The site on low molecular weight protein arginine phosphatase poses a problem of mixed chemistry. It is built mostly from loops, in which acidic, basic and aromatic side chains lie close together, so a binder must cover nonpolar surface while accommodating charges of both signs.

The target sequence is: MKRVLFVCTGNTCRSPMAEAILTHMAKQKQFPLQVRSAGIYAVPGDNISPQAKEVLSTEGIQTDHCAQRLSEELLEWADVILTMTKQHKNAVLLESPTLNKKVYTLTEYITDDAFDIMDPYGSSVEVYRRCAEEIYQHLETLMEKWSKE

The starting design, a minibinder of 92 residues, is: QNRFAGFSREELLRLLREAFERMEPSRRERLMRRVFSREFFEEIRREAVEAGASLKEIVMERLAKQDDEVLRYPAHRLLNEMVEEGVIPRSQ

Folding the sequences together gives this model.
């Protein structure tokens, strides 16, 4: 069973959406995954943003996510660490340079091109929806990749 | 609310440094304990002891090494708390 860790800064927007969406997909496909998310500067217990929660809810995905800070325990737990942006990847490797073999941006892991997932923070629920749609498409590709392994 | 959304990396770092300089060290520490996780705060404390530096110096050094994407969230958290405490005037 593969253990996947998504990483962003606050663990209230992008990475909780990625966690929730992939968990939902894996359950639908009966694919054995453990999915978690964390933030480099997260404050434990912060709620997922209302906009992210709304977007997930309209897709039938419920979450009680509370932010958690990226920790050594989470880094060791993960088989693969997927960051939302290159800057997040750089920050993880700045603190833990020996992890270079399991830390990737999500897009670089699934394609030859590394594109950052846009930060919806401070924007309307519609911007969050577009962000979630982008994440969803990438996670479909990720699931296809892993189904062939 | 995100009072600092339009600020550049350089502006955020400048405001943080200036605001920290106006605060007594014990006040800085209490603010940092409210904004950062306990684990992160203890990391910067250990680093400060090892380096013979202040907590402020270590925090500013860590933030200054980060790209905009990673810097923005903790910088905004610190600056907003400083506004709530009256260290930084409310901007219009």
């Amino acid at each position: 069973m593969k253990r996947v860790l998504f990483v962003c800064t606050g663990n209230t927007c992008r990475s909780p959406m990625a966690e929730a969406i992939l968990t939902h997909m894996a359950k639908q496909k009966q694919f054995p995954l453990q999915v978690r998310s964390a933030g480099i500067y997260a404050v434990p217990g912060d709620n997922i943003s209302p906009q992210a929660k709304e977007v997930l809810s309209t897709e039938g995905i419920q979450t009680d996510h509370c932010a958690q800070r990226l920790s050594e325990e989470l880094l060791e737990w993960a088989d693969v660490i997927l960051t939302m942006t290159k800057q997040h990847k750089n920050a993880v490797l700045l603190e833990s340079p020996t992890l270079n073999k399991k830390v990737y941006t999500l897009t670089e892991y699934i394609t030859d091109d590394a594109f950052d997932i846009m930060d919806p923070y401070g924007s309307s629920v519609e911007v969050y929806r577009r962000c979630a749609e982008e994440i969803y498409q990438h996670l479909e590709t990720l699931m296809e990749k892993w189904s062939k392994e | 609310q995100n009072r600092f959304a339009g600020f550049s990396r350089e502006e955020l770092l400048r405001l943080l440094r200036e605001a920290f300089e106006r605060m007594e060290p014990s006040r800085r520490e209490r603010l940092m304990r409210r904004v950062f996780s306990r684990e992160f705060f203890e990391e910067i404390r250990r680093e400060a002891v090892e380096a013979g530096a202040s907590l402020k110096e270590i925090v500013m050094e860590r933030l200054a090494k980060q790209d905009d994407e990673v810097l923005r969230y903790p910088a905004h958290r610190l600056l907003n708390e400083m506004v709530e405490e009256g260290v930084i005037p409310r901007s219009q």

All structures and outcomes described here are computed predictions, not measurements, and real binding may differ.

At the start, binder helix 5 runs past target T9, G10 and Y41 and forms salt bridges with target R14, D46 and D119. Helix 3 and a nearby loop face target R69.

The first mutant is F40→E/R62→Y/Q66→E/P74→F. Binder F40 (helix 3), Q66 (a loop) and P74 (helix 5) all touch target Y41, while F40 and R62 (helix 4) lie by target R69. Predicted binding roughly holds, and the starting design is kept. The pose shifts: E40 trades target Y41 for a salt bridge to target R69, Y62 has no lasting contact, E66 only grazes Y41, and F74 rests against it. Gains and losses may cancel.

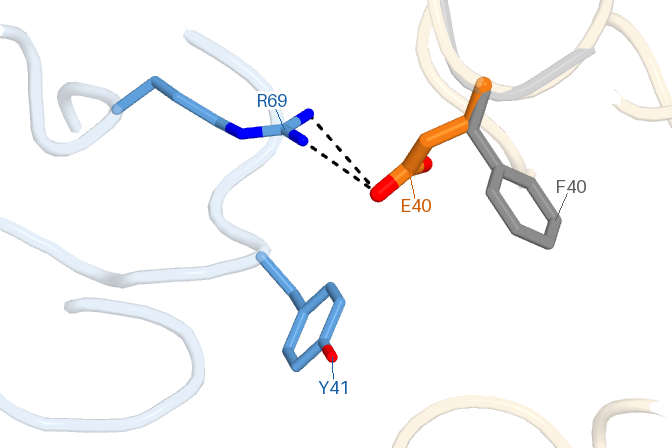
F40→E near target Y41 and R69, with the old binder laid onto the new pose, the old side chain gray, the new one orange and target residues blue. Only one of the repeated predictions is pictured each time, with dashes for its possible hydrogen bonds; some don't hold up in repeat predictions, and the text doesn't count them.

D67→E lengthens a loop residue that lies against target Q87. The mutation presumably makes the binder superior to the starting design, and it is carried forward. E67 keeps that contact and adds a hydrogen bond to target N90, probably because the extra methylene extends the carboxylate's reach.

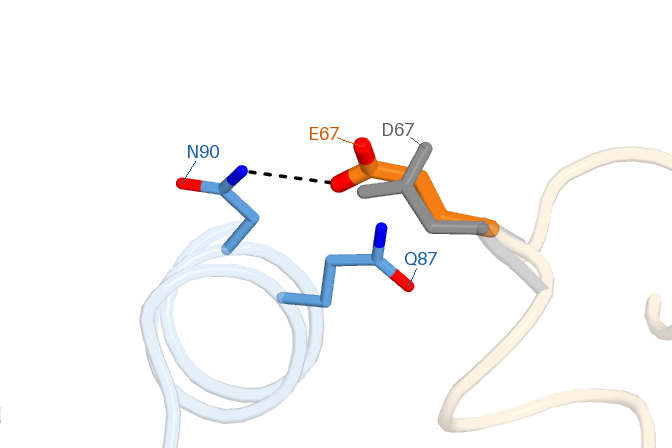
D67→E with target Q87 and N90.

P74→A removes a ring in helix 5 that touches target Y41. After this mutation, the binder is expected to show a large loss in affinity relative to the best design so far, and proline stays. The mutant cannot be placed reliably on the target. Alanine may offer too little surface to the tyrosine ring.

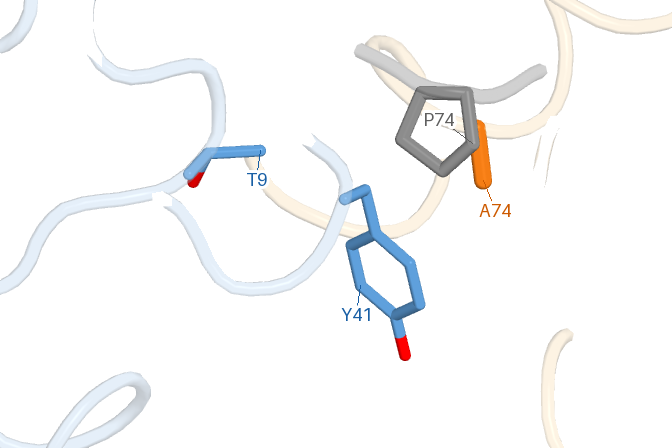
P74→A with target T9 and Y41.

F40→I puts a branched aliphatic side chain in place of the ring that contacts target Y41 and R69. The predicted effect is a severe impairment, and the mutation is set aside. No dependable binding mode emerges in this background, so contacts cannot explain the loss.

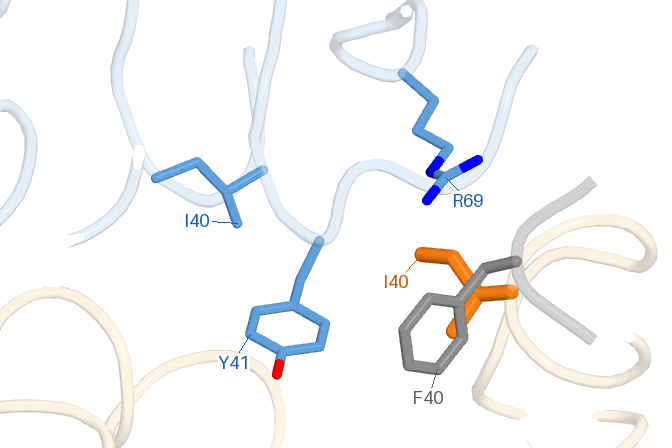
Binder F40→I with target I40, Y41 and R69.

Y73→N shortens a helix 5 residue that lies across target T9, G10 and Y41. This mutant loses much of its computed affinity and is dropped. Its position on the target is uncertain, plausibly because a small amide cannot replace the broad face that tyrosine presents to the glycine and its neighbours.

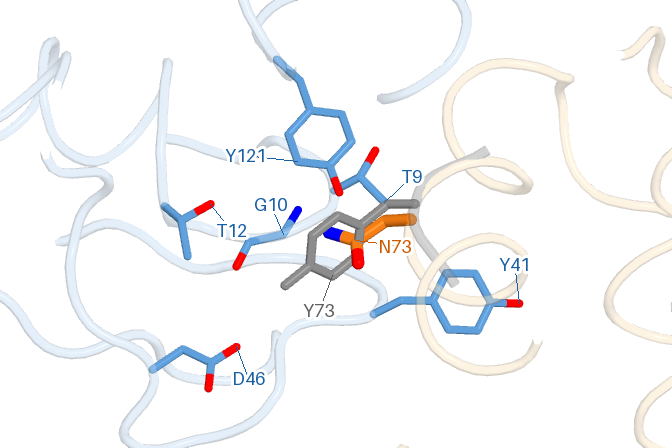
Y73→N, laid onto the earlier design's pose, with target T9, G10, Y41 and D46.

The next mutant is S37→E/Q66→E/P74→H/H76→Y. Binder loop residue S37 touches target P44 and R69, Q66 and P74 touch target Y41, and H76 in helix 5 just brushes target Y121. Modelled binding improves greatly, and this becomes the best design so far.

E37 forms a salt bridge with target R69 and lies along target A42 and V43. E66 hydrogen-bonds to target Y41, H74 maintains contact with that ring, and Y76 covers target Y121 and G122. The binder's N-terminus also joins in, with Q1 against target S123 and N2 hydrogen-bonded to G122, backbone to backbone. Meanwhile binder F40, E43 and the like-charged R62 disengage from target R69. Both the new charge pair and the wider footprint may help, but the gain cannot be assigned to one mutation.

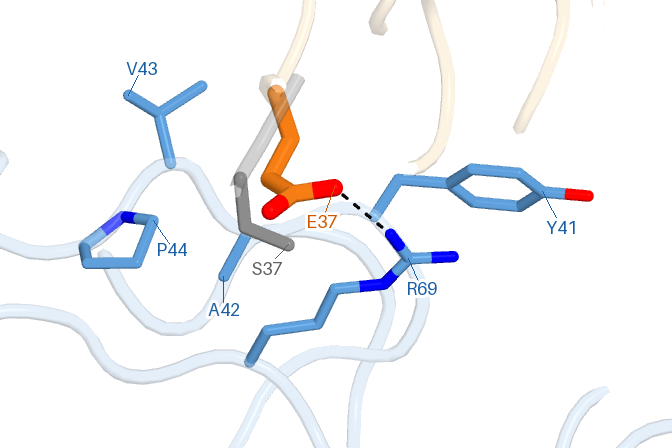
S37→E with target A42, V43, P44 and R69.

E67→Y places an aromatic ring at a loop position that now touches only target Q87. The mutant is predicted to bind about on par with the best design so far, and E67 stays. Tyrosine also rests on Q87, which suggests that this contact needs no charge.

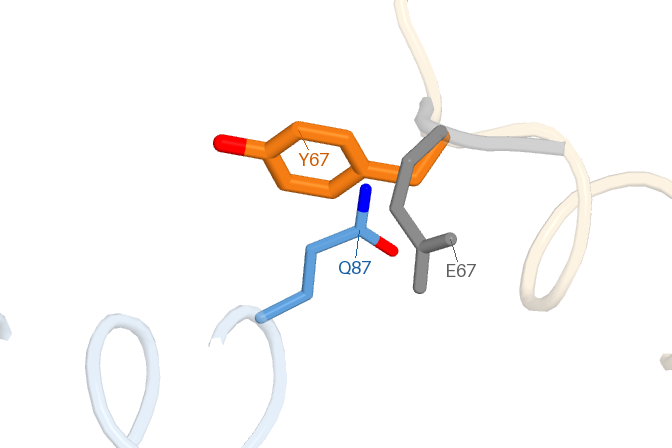
E67→Y with target Q87.

N2→R/V70→F/Y76→R/R77→Q alters the N-terminus and helix 5. Binder N2 bonds to the backbone of target G122, V70 touches target Y41, Y76 covers target Y121 and G122, and R77 pairs with target D46. A large loss in affinity is expected, and the set is discarded. No credible complex results. Crowding by phenylalanine, loss of the tyrosine ring and loss of the salt bridge could each contribute.

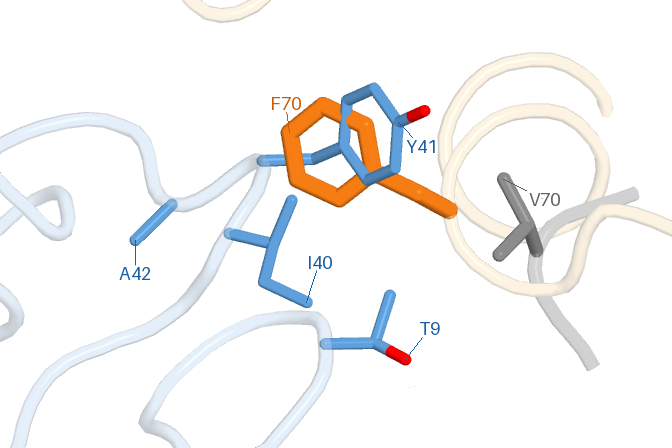
V70→F, laid onto the earlier design's pose, with target T9, I40, Y41 and A42.

In E37→W/E43→T/Y76→L/R77→M, the outgoing E37 and R77 form salt bridges with target R69 and D46, Y76 meets target Y121 and G122, and E43 has no stable partner. The prediction is a major impairment, so none is kept. The binder has no well-defined placement, perhaps because charge pairs and aromatic surface vanish together.

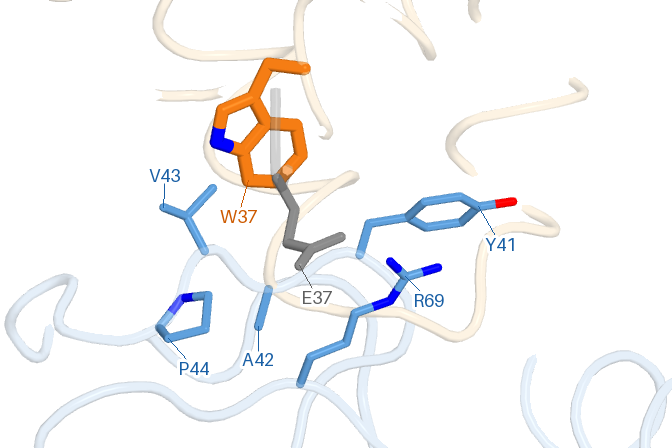
E37→W, laid onto the earlier design's pose, with target A42, V43 and R69.

F40→M/E67→T/E69→R/R72→D includes two charge reversals in helix 5. Binder F40 touches target Y41, and E67 touches target Q87. Binder E69 pairs with target R14 and hydrogen-bonds to target T9 and H88, while R72 pairs with target D119. The mutant loses predicted affinity heavily and is rejected. Its docking is unresolved. The reversals would set like charges face to face, a likely cause that this mutant does not isolate.

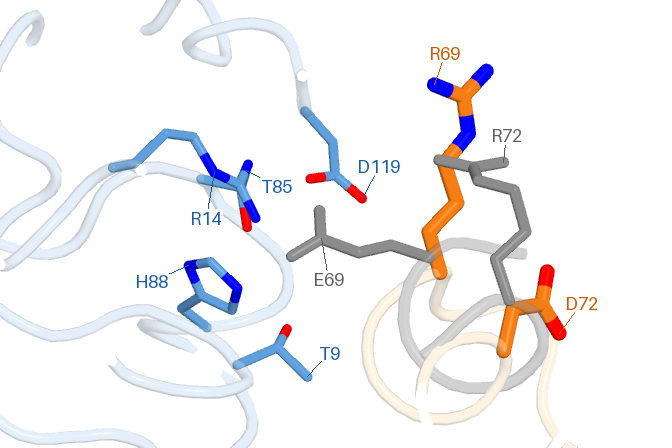
Binder E69→R/R72→D, laid onto the earlier design's pose, with target T9, R14, H88 and D119.

E43→Q neutralizes a helix 3 residue with no persistent target contact. Computed binding stays about level, and E43 is retained. Q43 is likewise unengaged, and although binder E39 gains a salt bridge to target R69, this brings no evident net benefit.

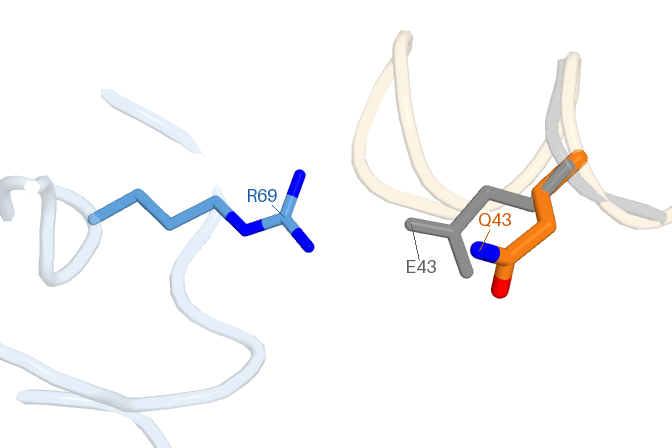
E43→Q with target R69.

F40→I is now tried in a design where binder F40 touches only target Y41. It presumably makes the binder superior to the best design so far, and it is adopted. Binder I40 reaches both Y41 and R69 of the target, and E39 pairs with that arginine. Binder E69 settles against target T9, while Y73 loses contact with target Y121. Since the same mutation was strongly unfavorable earlier, the intervening four mutations probably changed how helix 3 can sit.

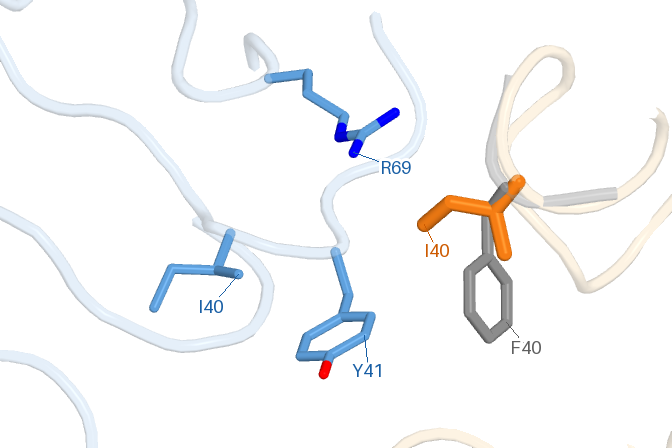
Binder F40→I with target I40, Y41 and R69.

Y76→H restores the original residue where tyrosine covers target Y121 and G122. The binder is expected to show a steep loss in affinity, and Y76 stays. Histidine touches Y121 but misses G122, and the contacts of binder Q1 with target S123 and of binder E69 with target T9 lose their packing. The longer ring apparently helps seat this end of the interface, and probably contributed to the earlier large gain.

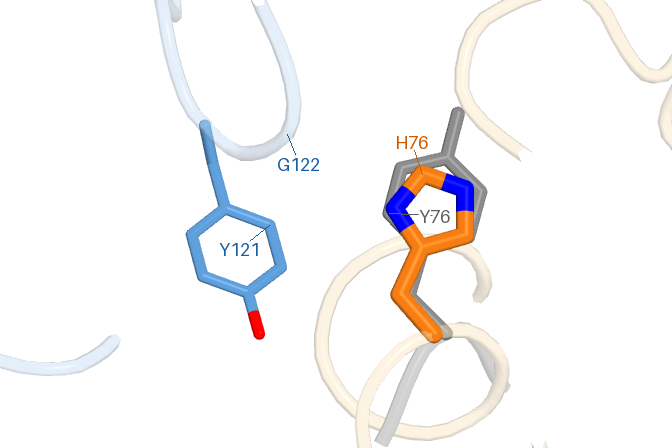
Y76→H with target Y121 and G122.

E69→L removes the binder carboxylate that engages target R14, T9 and H88 and lies close to the acidic target D119. A severe impairment is predicted, and the mutation is dropped. No trustworthy arrangement remains. Leucine can form neither the salt bridge nor the side-chain hydrogen bonds, which seem to outweigh any repulsion from D119.

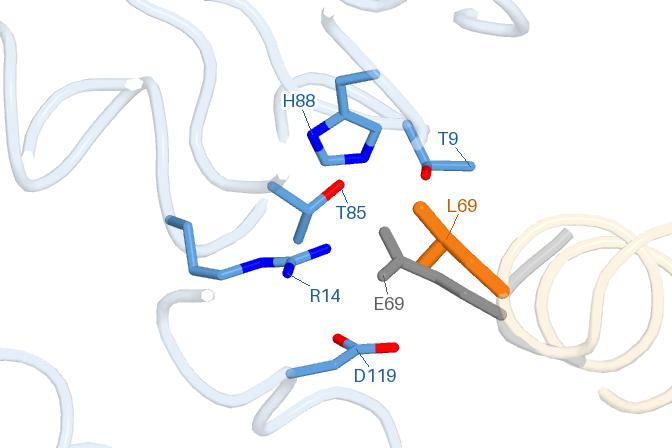
Binder E69→L, laid onto the earlier design's pose, with target T9, R14, H88 and D119.

E67→N puts a shorter, neutral side chain at the loop position touching target Q87. The mutant approximately keeps its modelled affinity and is not adopted. N67 preserves the contact and adds a hydrogen bond to Q87, which may be worth little in competition with water.

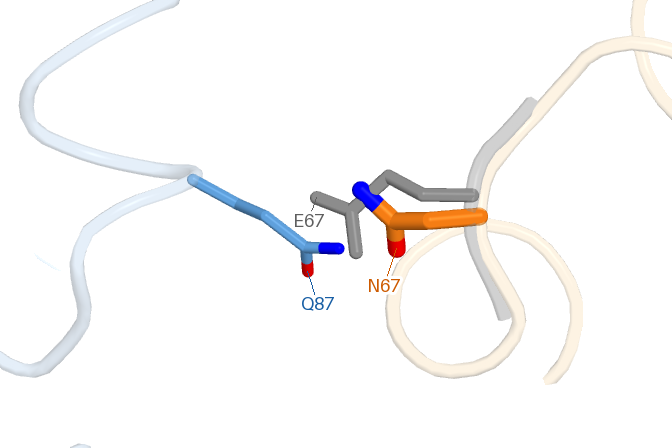
E67→N with target Q87.

N2→G/I40→Q/E67→D/E69→D changes binder residues that meet, respectively, target G122; Y41 and R69; Q87; and T9, R14, H88 and D119. Predicted binding worsens sharply, and the set is discarded. The complex is too uncertain to yield contacts. Aspartate at binder position 69 may fall short of its partners, although the other mutations could share responsibility.

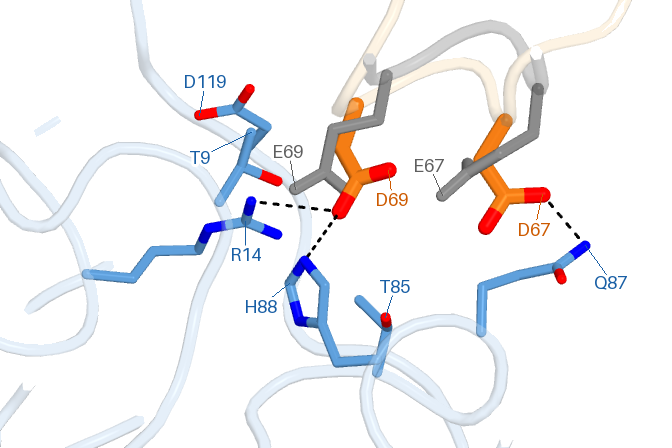
Binder E67→D/E69→D with target T9, R14, Q87, H88 and D119.

The best design overall carries S37→E/F40→I/Q66→E/D67→E/P74→H/H76→Y. It is predicted to bind far better than the start, with a confidently modelled interface.

Its sequence is: QNRFAGFSREELLRLLREAFERMEPSRRERLMRRVFEREIFEEIRREAVEAGASLKEIVMERLAKEEDEVLRYHAYRLLNEMVEEGVIPRSQ

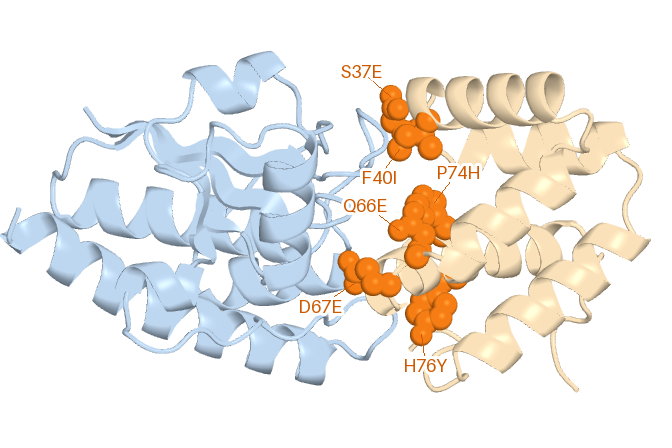
The whole final complex, with the target pale blue, the binder pale orange and the side chains that differ from the start as orange spheres.

The predictions favor a binder anchored by helix 5, with glutamate at position 69 facing target R14, T9 and H88, tyrosine at 73 over target T9, G10 and Y41, and tyrosine at 76 across target Y121 and G122. Single mutations support each of these. Around target Y41, the favored design places binder V70, a hydrogen-bonding E66, a ring at 74 and a hydrophobic residue at 40, whose preferred shape depends on the rest of the sequence.

Complementary charges complete the interface: binder E37 and E39 for target R69, R72 for target D119, and R77 for target D46, although none is tested alone. Binder position 67 is permissive, accepting glutamate, tyrosine or asparagine, with aspartate less favored. The predictions argue against shrinking binder residues 73, 74 or 76, against replacing the carboxylate at 69 with a nonpolar group, and against sets of mutations that remove or reverse the paired charges.